A surface that mixes aromatic and aliphatic side chains with charged ones poses a chemical dilemma: a binder must cover the nonpolar groups without stranding the charges away from water. Here that surface belonged to a two-component response regulator from Rhodovulum sp. PH10, and the binder was a nanobody, numbered sequentially along its chain. Every structure and binding outcome was computed, and none was measured.

Target sequence: MARILVIDDDELVRTSLRVLLETEGHELVLVENGRAGLASAGATPFDLVICDVFMPEMDGFETIRALHRRHPSLPVLVMSGNRIERTGAPAPDFLRMAVDLGAVGSLRKPLQASEILAAVARCLAVRPGPAT

Starting nanobody: QVKLEESGGGLVQAGGSLRLSCAASERTSGDYMMAWFRQAPGAEREFVAVIRSTTGSIYYADSVKGRFTISRDNAKVTVYLQMNNLKREDTAVYFCAVLVFLKRGRRNDYLEYWGQGTQVTVSS

Predicted starting complex, target first:
Amino acid sequence: MARILVIDDDELVRTSLRVLLETEGHELVLVENGRAGLASAGATPFDLVICDVFMPEMDGFETIRALHRRHPSLPVLVMSGNRIERTGAPAPDFLRMAVDLGAVGSLRKPLQASEILAAVARCLAVRPGPAT
Amino acid sequence: QVKLEESGGGLVQAGGSLRLSCAASERTSGDYMMAWFRQAPGAEREFVAVIRSTTGSIYYADSVKGRFTISRDNAKVTVYLQMNNLKREDTAVYFCAVLVFLKRGRRNDYLEYWGQGTQVTVSS
């Protein structure tokens, strides 16, 4: 149905997403870092990228920005781990920064299957609008 | 519990400069990001700049690239934003944020802290 690139340094997250999304008829390519993700996106076309923002070497924010600049019509959905504590002024969460950098949405782990499937479907339904 | 305190805001003429500071109430070592966001009246809060403690990686919003410089104090959890060639559209409340990463086995959990903001006003 769609070809999806998953960029996450956690093997269990990659495996869980593969099982869930392949059951829905999607084809997945799974990579463990942003450098590999950028190389994959440059080599073959994708319909969606799912990217963890808190990876060690080339963090997800660098990856999102590079994907957006190189492939402006490719939707990028971001993920993060659990928020243990939030204090201070009311504000959008820190993950909203990824949206400011070009991602189309964000999700916080642990994710329920229904939330992942809904977010993926929403991203795949998004068509690029006219260029600015 | 970490509290963030921004300072350095104020009124400045267009073309001028300001330097914002944000200090954490407690020292934090390890892997964290410190960022600046801003919110103009009637607008949504928008990203300005971020720096990651471990790699030193820095990102800027396109609207400030080349004019703003983010930096940090190597000895403590303190971030600075040097703002040059200020324009009227830079008028906003500037918020400091810190994301502290915690490894819990195979999970990337985090703590998220926000300051109360400091006003920057750029006059014509």
């Amino acid at each position: 149905m769609a070809r999806i690139l998953v960029i996450d340094d956690d093997e269990l997250v990659r495996t869980s997403l593969r099982v869930l999304l392949e059951t829905e008829g999607h084809e997945l390519v799974l990579v463990e870092n942003g450098r590999a993700g950028l190389a994959s996106a440059g080599a073959t076309p994708f319909d969606l990228v799912i990217c963890d923002v808190f990876m060690p070497e080339m963090d997800g924010f660098e990856t999102i920005r590079a994907l957006h600049r190189r492939h402006p019509s490719l939707p990028v959905l971001v993920m993060s781990g659990n928020r243990i504590e939030r204090t201070g002024a009311p504000a959008p969460d820190f993950l909203r920064m990824a949206v400011d950098l070009g991602a189309v949405g964000s999700l916080r782990k642990p994710l329920q299957a229904s939330e992942i499937l809904a977010a993926v479907a929403r991203c795949l339904a998004v068509r690029p609008g006219p260029a600015t | 519990q970490v509290k963030l305190e921004e300072s350095g805001g104020g009124l400045v003429q267009a073309g001028g400069s300001l330097r914002l500071s944000c200090a954490a109430s407690e020292r934090t070592s390890g892997d964290y990001m410190m960022a600046w966001f801003r919110q103009a009246p009637g607008a949504e809060r928008e990203f300005v700049a971020v720096i990651r403690s471990t790699t030193g990686s820095i990102y800027y919003a396109d609207s400030v690239k080349g004019r703003f410089t983010i930096s940090r104090d190597n000895a403590k959890v303190t971030v600075y934003l040097q703002m040059n060639n200020l324009k009227r559209e830079d008028t906003a409340v500037y918020f400091c944020a810190v994301l502290v990463f915690l490894k819990r086995g195979r999970r990337n959990d985090y703590l998220e802290y926000w300051g109360q903001g400091t006003q920057v006003t750029v006059s014509s």

Each step made swaps in the incumbent, the best nanobody so far.

The first step changed tyrosine 59 to phenylalanine in CDR2; the starting design had no reliable pose from which to read contacts. Predicted binding improved, and the swap was kept. Phe59 lay against target Phe61, Glu62, Arg65 and Leu101, a partly nonpolar helical patch that probably suited a ring without a hydroxyl.

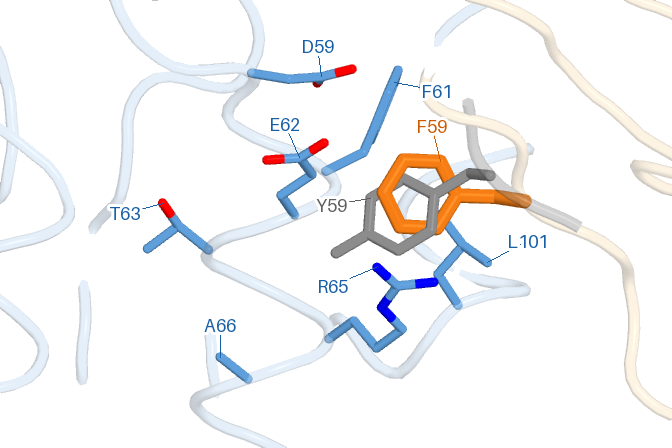
Tyrosine 59 to phenylalanine near target Phe61, Glu62, Arg65 and Leu101, with the old side chain gray, the new orange and the target blue. Each close-up shows one of several predicted models, with close polar atoms joined by dashes; the description keeps to bonds found in a majority of the models.

Next, aspartate 109 to glutamate lengthened a CDR3 residue resting on target Ile84. The prediction flagged a possible loss of affinity. No dependable pose remained, and the contacts did not explain why.

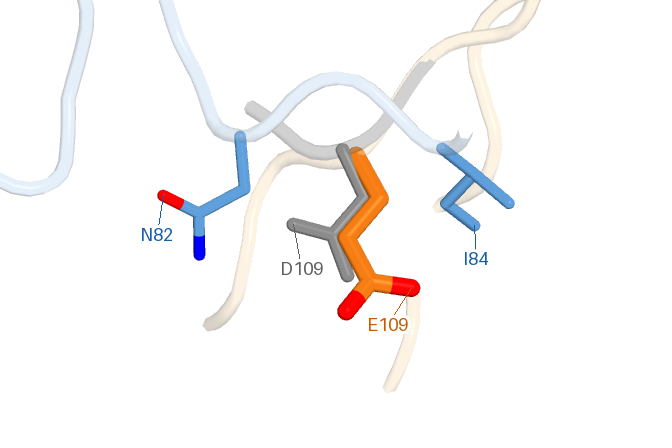
Aspartate 109 to glutamate near target Asn82 and Ile84.

Leucine 99 to valine was paired with glutamate 112 to aspartate. Leu99 had touched target Phe54 and Phe94; Glu112 had touched Phe94 and formed a salt bridge with Arg83. The pair weakened predicted binding. The pose became uncertain, perhaps because one or both shorter side chains could not reach their partners.

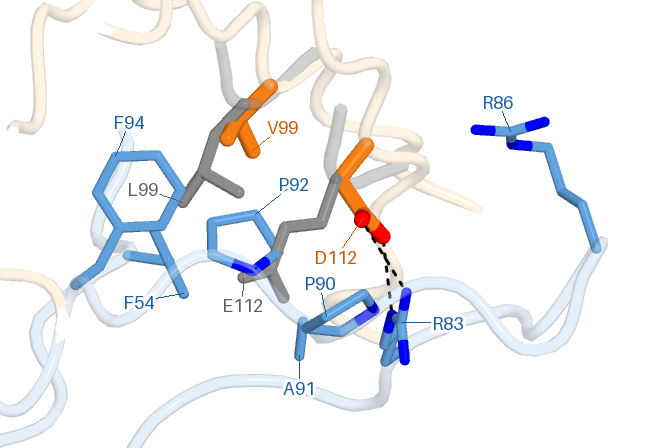
Leucine 99 to valine and glutamate 112 to aspartate near target Phe54, Arg83 and Phe94.

Phenylalanine 59 to glutamate, on the helical patch, came with tyrosine 110 to valine. Tyr110 had packed against target Phe54 and Gly81 through Arg83, hydrogen-bonded to Arg108, and paired backbones with Asn82 and Ile84. The predicted outcome was a large loss of affinity. No placement was convincing, and losing either ring could have been responsible.

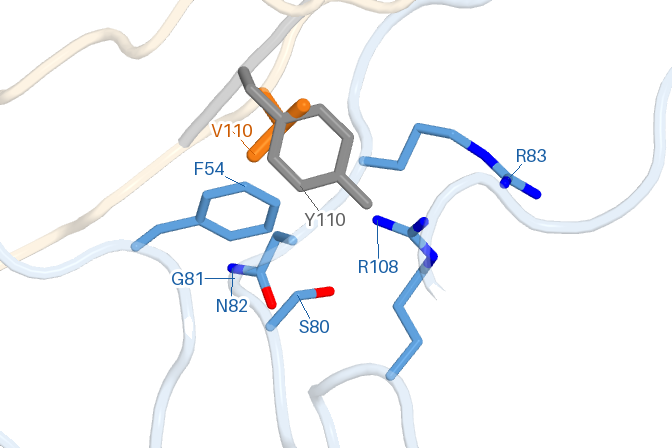
Tyrosine 110 to valine near target Phe54, Asn82 and Arg108.

The following step combined serine 57 to arginine, arginine 107 to lysine, aspartate 109 to phenylalanine and tyrosine 113 to glutamine. Ser57 had grazed target Asp59 and Asp109 had touched Ile84; the others lacked steady partners. Predicted binding fell far below the incumbent's. The pose was unresolved, and no single swap could be blamed.

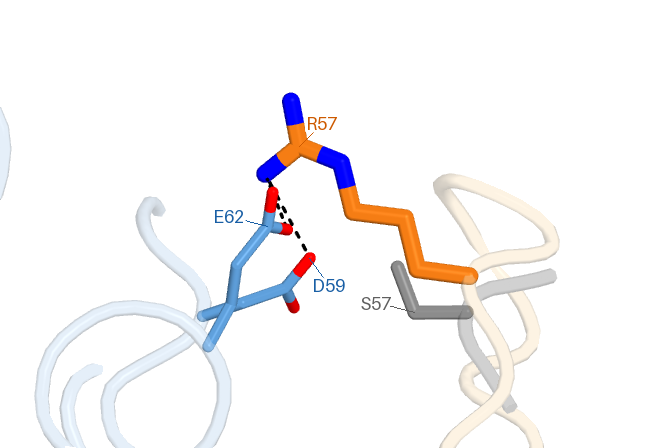
Serine 57 to arginine near target Asp59 and Glu62.

Leucine 102 to proline and leucine 111 to lysine altered CDR3 residues that respectively brushed and packed against target Ile84. The pair was flagged for a possible affinity gain and carried forward. Pro102 still brushed Ile84, while Lys111 touched both Ile84 and Glu85. Binder Tyr113 also reached Glu85, and Gln1 reached Thr87. Lysine may have suited this half-nonpolar, half-acidic spot, although proline could equally have helped by stiffening the loop.

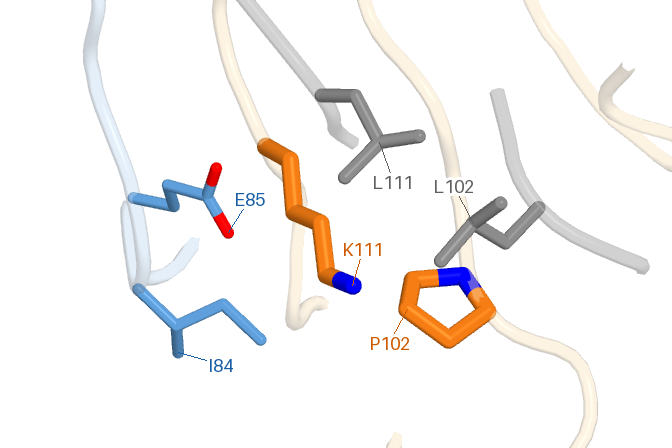
Leucine 102 to proline and leucine 111 to lysine near target Ile84 and Glu85.

Two reversions, phenylalanine 59 to tyrosine and lysine 111 to leucine, then joined lysine 103 to arginine and aspartate 109 to proline. Phe59 had covered the helical patch, Lys111 and Asp109 had shared target Ile84, and Lys103 had no steady partner. Together they sharply weakened modelled binding. With no trustworthy pose, their contributions were inseparable.

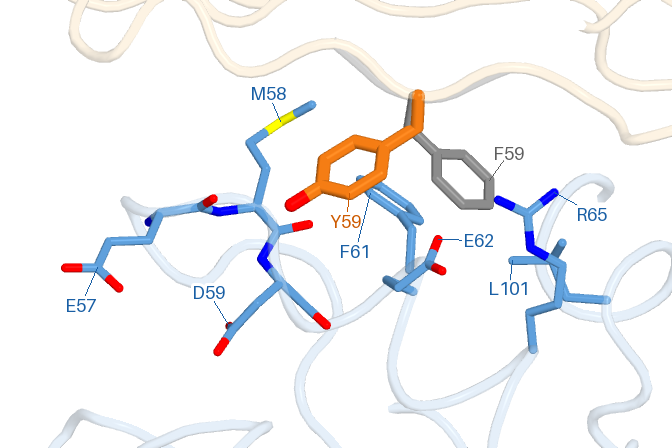
Phenylalanine 59 to tyrosine, overlaid on the incumbent's pose, near target Phe61, Glu62 and Arg65.

Phenylalanine 59 to tyrosine was then tested alone at the same patch. The predicted outcome was a loss of affinity. Tyr59 kept the same neighbours, but binder Asp62 lost its salt bridge to target Arg69 and Gln1 left Thr87, while binder Phe47 and Tyr113 gained contacts with Asp100 and Thr87. The hydroxyl may have been costly to accommodate, consistent with the first step.

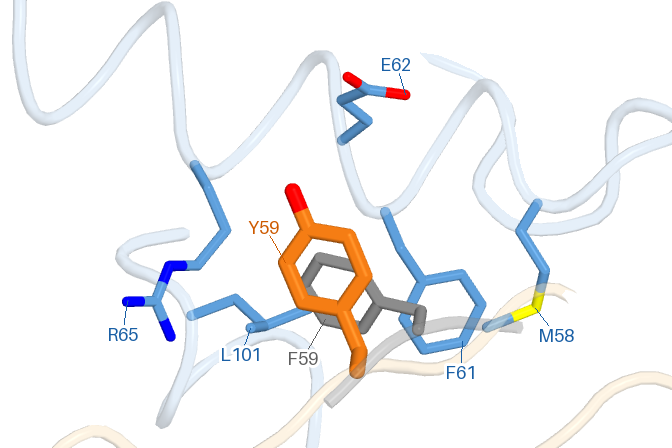
Phenylalanine 59 to tyrosine near target Phe61, Arg65 and Leu101.

Threonine 28 to isoleucine, valine 100 to isoleucine and arginine 104 to serine accompanied aspartate 109 to glutamate. Only Asp109 had a steady contact, with target Ile84. Predicted binding improved on the incumbent, and all four were kept. Glu109 stayed on Ile84 and the others remained unengaged. Binder Arg52 and Arg107 gained hydrogen bonds to the target Phe54 backbone, while Ser57 left Met58 and Ala97 left Phe94. The benefit was probably indirect, and since glutamate alone had earlier fared worse, its effect may have depended on context.

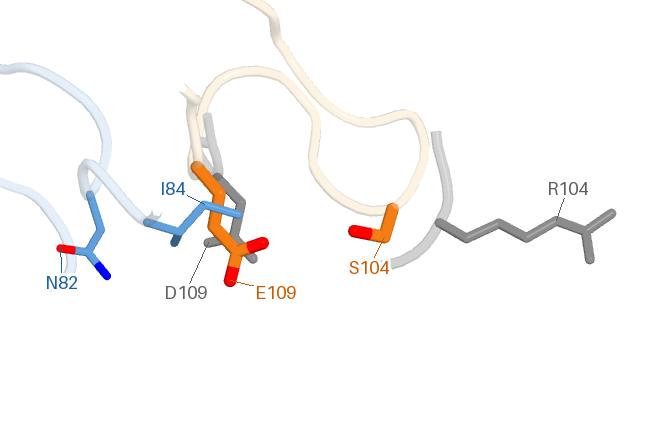
Aspartate 109 to glutamate and arginine 104 to serine, with target Asn82 and Ile84.

Isoleucine 58 to valine trimmed a CDR2 residue that only skimmed target Met58 and Glu62. The prediction suggested essentially unchanged affinity, so the incumbent stayed. Valine made the same glancing contacts, implying that the missing carbon had contributed little.

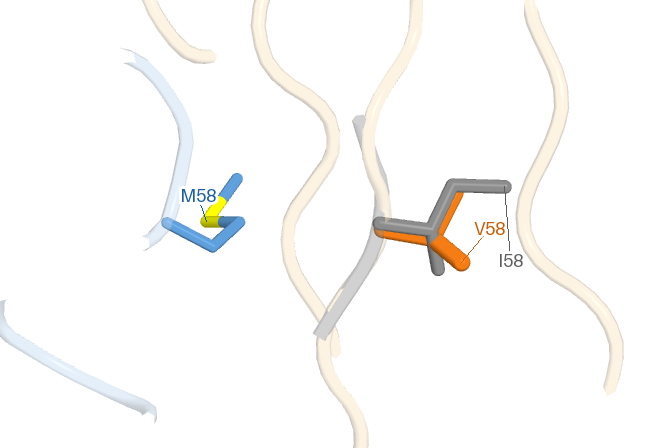
Isoleucine 58 to valine near target Met58.

Isoleucine 58 to valine was repeated with arginine 106 to glycine, at a position with no steady target contact. This pair greatly weakened predicted binding. No clear pose emerged. Because valine alone had been neutral, suspicion fell on glycine, which may have made CDR3 too flexible.

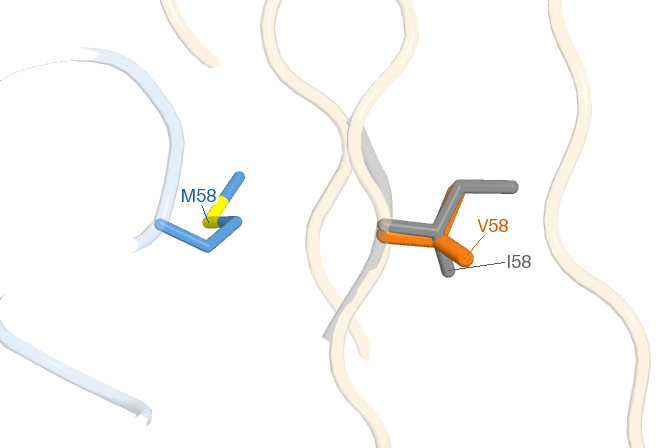
Isoleucine 58 to valine, overlaid on the incumbent's pose, near target Met58.

Tyrosine 110 to asparagine removed the ring lying against target Phe54 and Gly81 through Arg83, and the hydroxyl near Arg108. The predicted outcome was a large loss of affinity. The complex no longer had a credible pose. Like valine, asparagine was probably too small to replace that packing and reach.

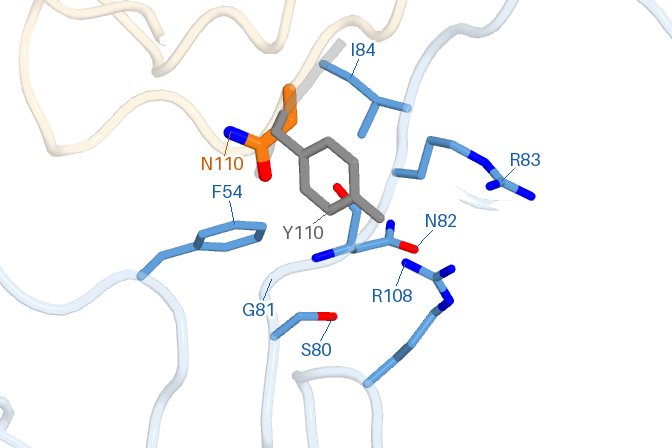
Tyrosine 110 to asparagine, overlaid on the incumbent's pose, near target Phe54, Asn82 and Arg108.

Tyrosine 110 to asparagine recurred with threonine 54 to histidine, phenylalanine 59 to aspartate and lysine 111 to asparagine. Besides both ring sites, these involved Thr54's hydrogen bond to target Glu57 and Lys111's contacts with Ile84 and Glu85. Predicted binding was far weaker than the incumbent's. The nanobody sat differently: Asp59 formed a salt bridge with target Arg18 but neared the like-charged Glu22, Asn111 touched Pro110, and His54 and Asn110 had no steady partners. These contacts apparently could not replace the original interface.

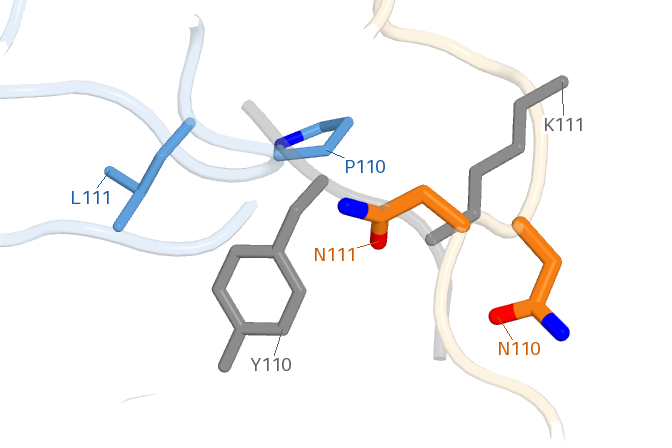
Tyrosine 110 and lysine 111 to asparagine near target Pro110 and Leu111, with the incumbent overlaid on the variant's pose.

Arginine 52 to leucine came with arginine 107 to proline. Arg52 had hydrogen-bonded to the target backbone at Phe54, Met55 and Glu57; Arg107 had bonded to the Phe54 backbone and formed a salt bridge with Asp9. The prediction flagged a possible large affinity loss. The pose became doubtful, plausibly because neither replacement side chain could donate hydrogen bonds.

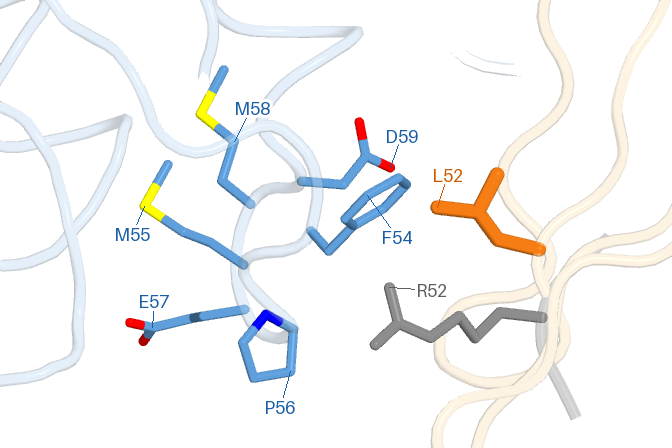
Arginine 52 to leucine near target Phe54, Met55 and Glu57.

Another step combined serine 57 to isoleucine, phenylalanine 59 to tyrosine, asparagine 108 to leucine and lysine 111 to leucine. Ser57 had hydrogen-bonded to target Glu57 and Asn108 had paired backbones with Asn82, while Phe59 and Lys111 held their usual sites. The set severely weakened computed binding. No reliable pose survived; lost polar groups may have added to the known cost of Tyr59.

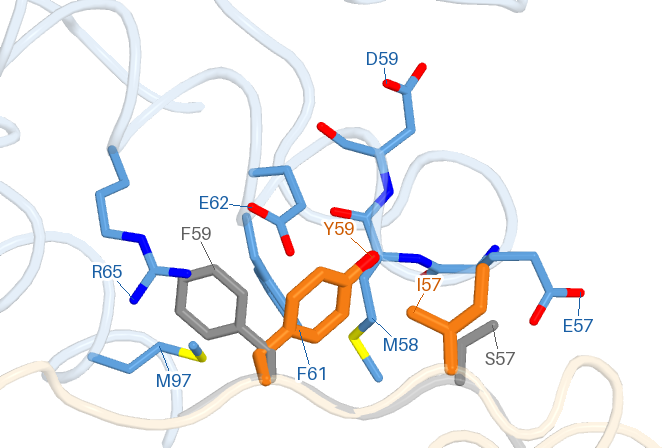
Serine 57 to isoleucine and phenylalanine 59 to tyrosine, overlaid on the incumbent's pose, near target Glu57, Phe61 and Arg65.

Valine 50 to threonine and leucine 99 to isoleucine altered residues touching target Met58 and Phe61, and Phe54 and Phe94, respectively. The predicted outcome was a large loss of affinity. Ile99 kept its partners, but Thr50 met Met97 instead. Binder Met33, Phe37 and Phe47 lost contacts with target Phe54, Met97 and Asp100, despite new ones from Phe47 to Leu101 and Ser57 to Glu62. Either the added hydroxyl or the altered branching may have disturbed the nonpolar core.

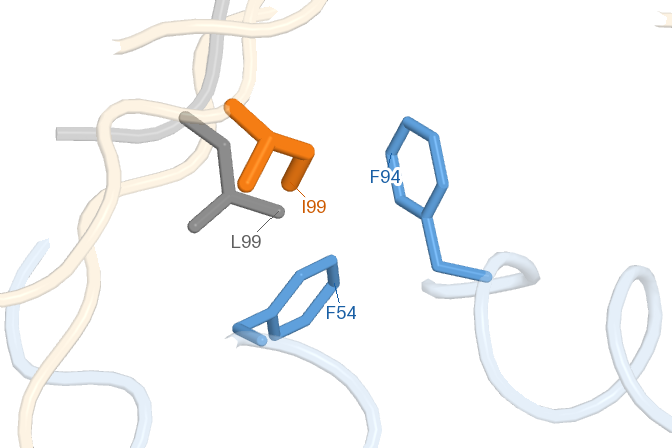
Leucine 99 to isoleucine near target Phe54 and Phe94.

The best design overall carried Ile28, Phe59, Ile100, Pro102, Ser104, Glu109 and Lys111. Its predicted binding far exceeded that of the start, although its modelled interface was only moderately confident.

Final nanobody: QVKLEESGGGLVQAGGSLRLSCAASERISGDYMMAWFRQAPGAEREFVAVIRSTTGSIFYADSVKGRFTISRDNAKVTVYLQMNNLKREDTAVYFCAVLIFPKSGRRNEYKEYWGQGTQVTVSS

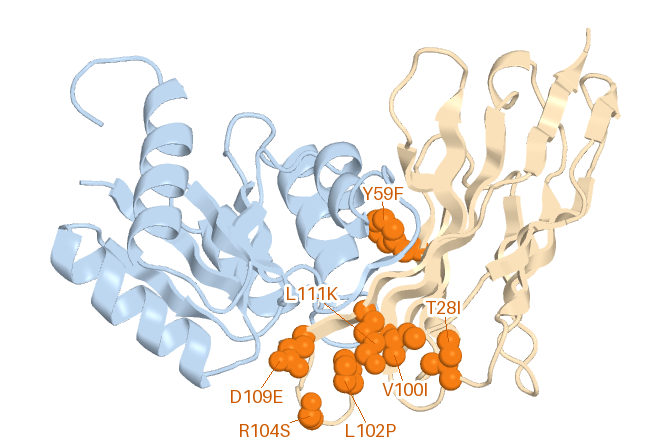
The final complex, with the target pale blue, the binder pale orange and side chains differing from the start as orange spheres.

The predictions most clearly favored two binder rings: phenylalanine at 59 against target Phe61 and Leu101, and tyrosine at 110 between Phe54 and Arg108. Combined swaps gave less direct support to nonpolar Val50 and Leu99 against the target's aromatic residues, Arg52 and Arg107 as donors to the loop around target Phe54, Glu112 reaching target Arg83, and Lys111 beside target Ile84 and Glu85. The models disfavored a hydroxyl on the ring at 59, small side chains at 110 and, probably, glycine at 106, a position that made no steady contact itself.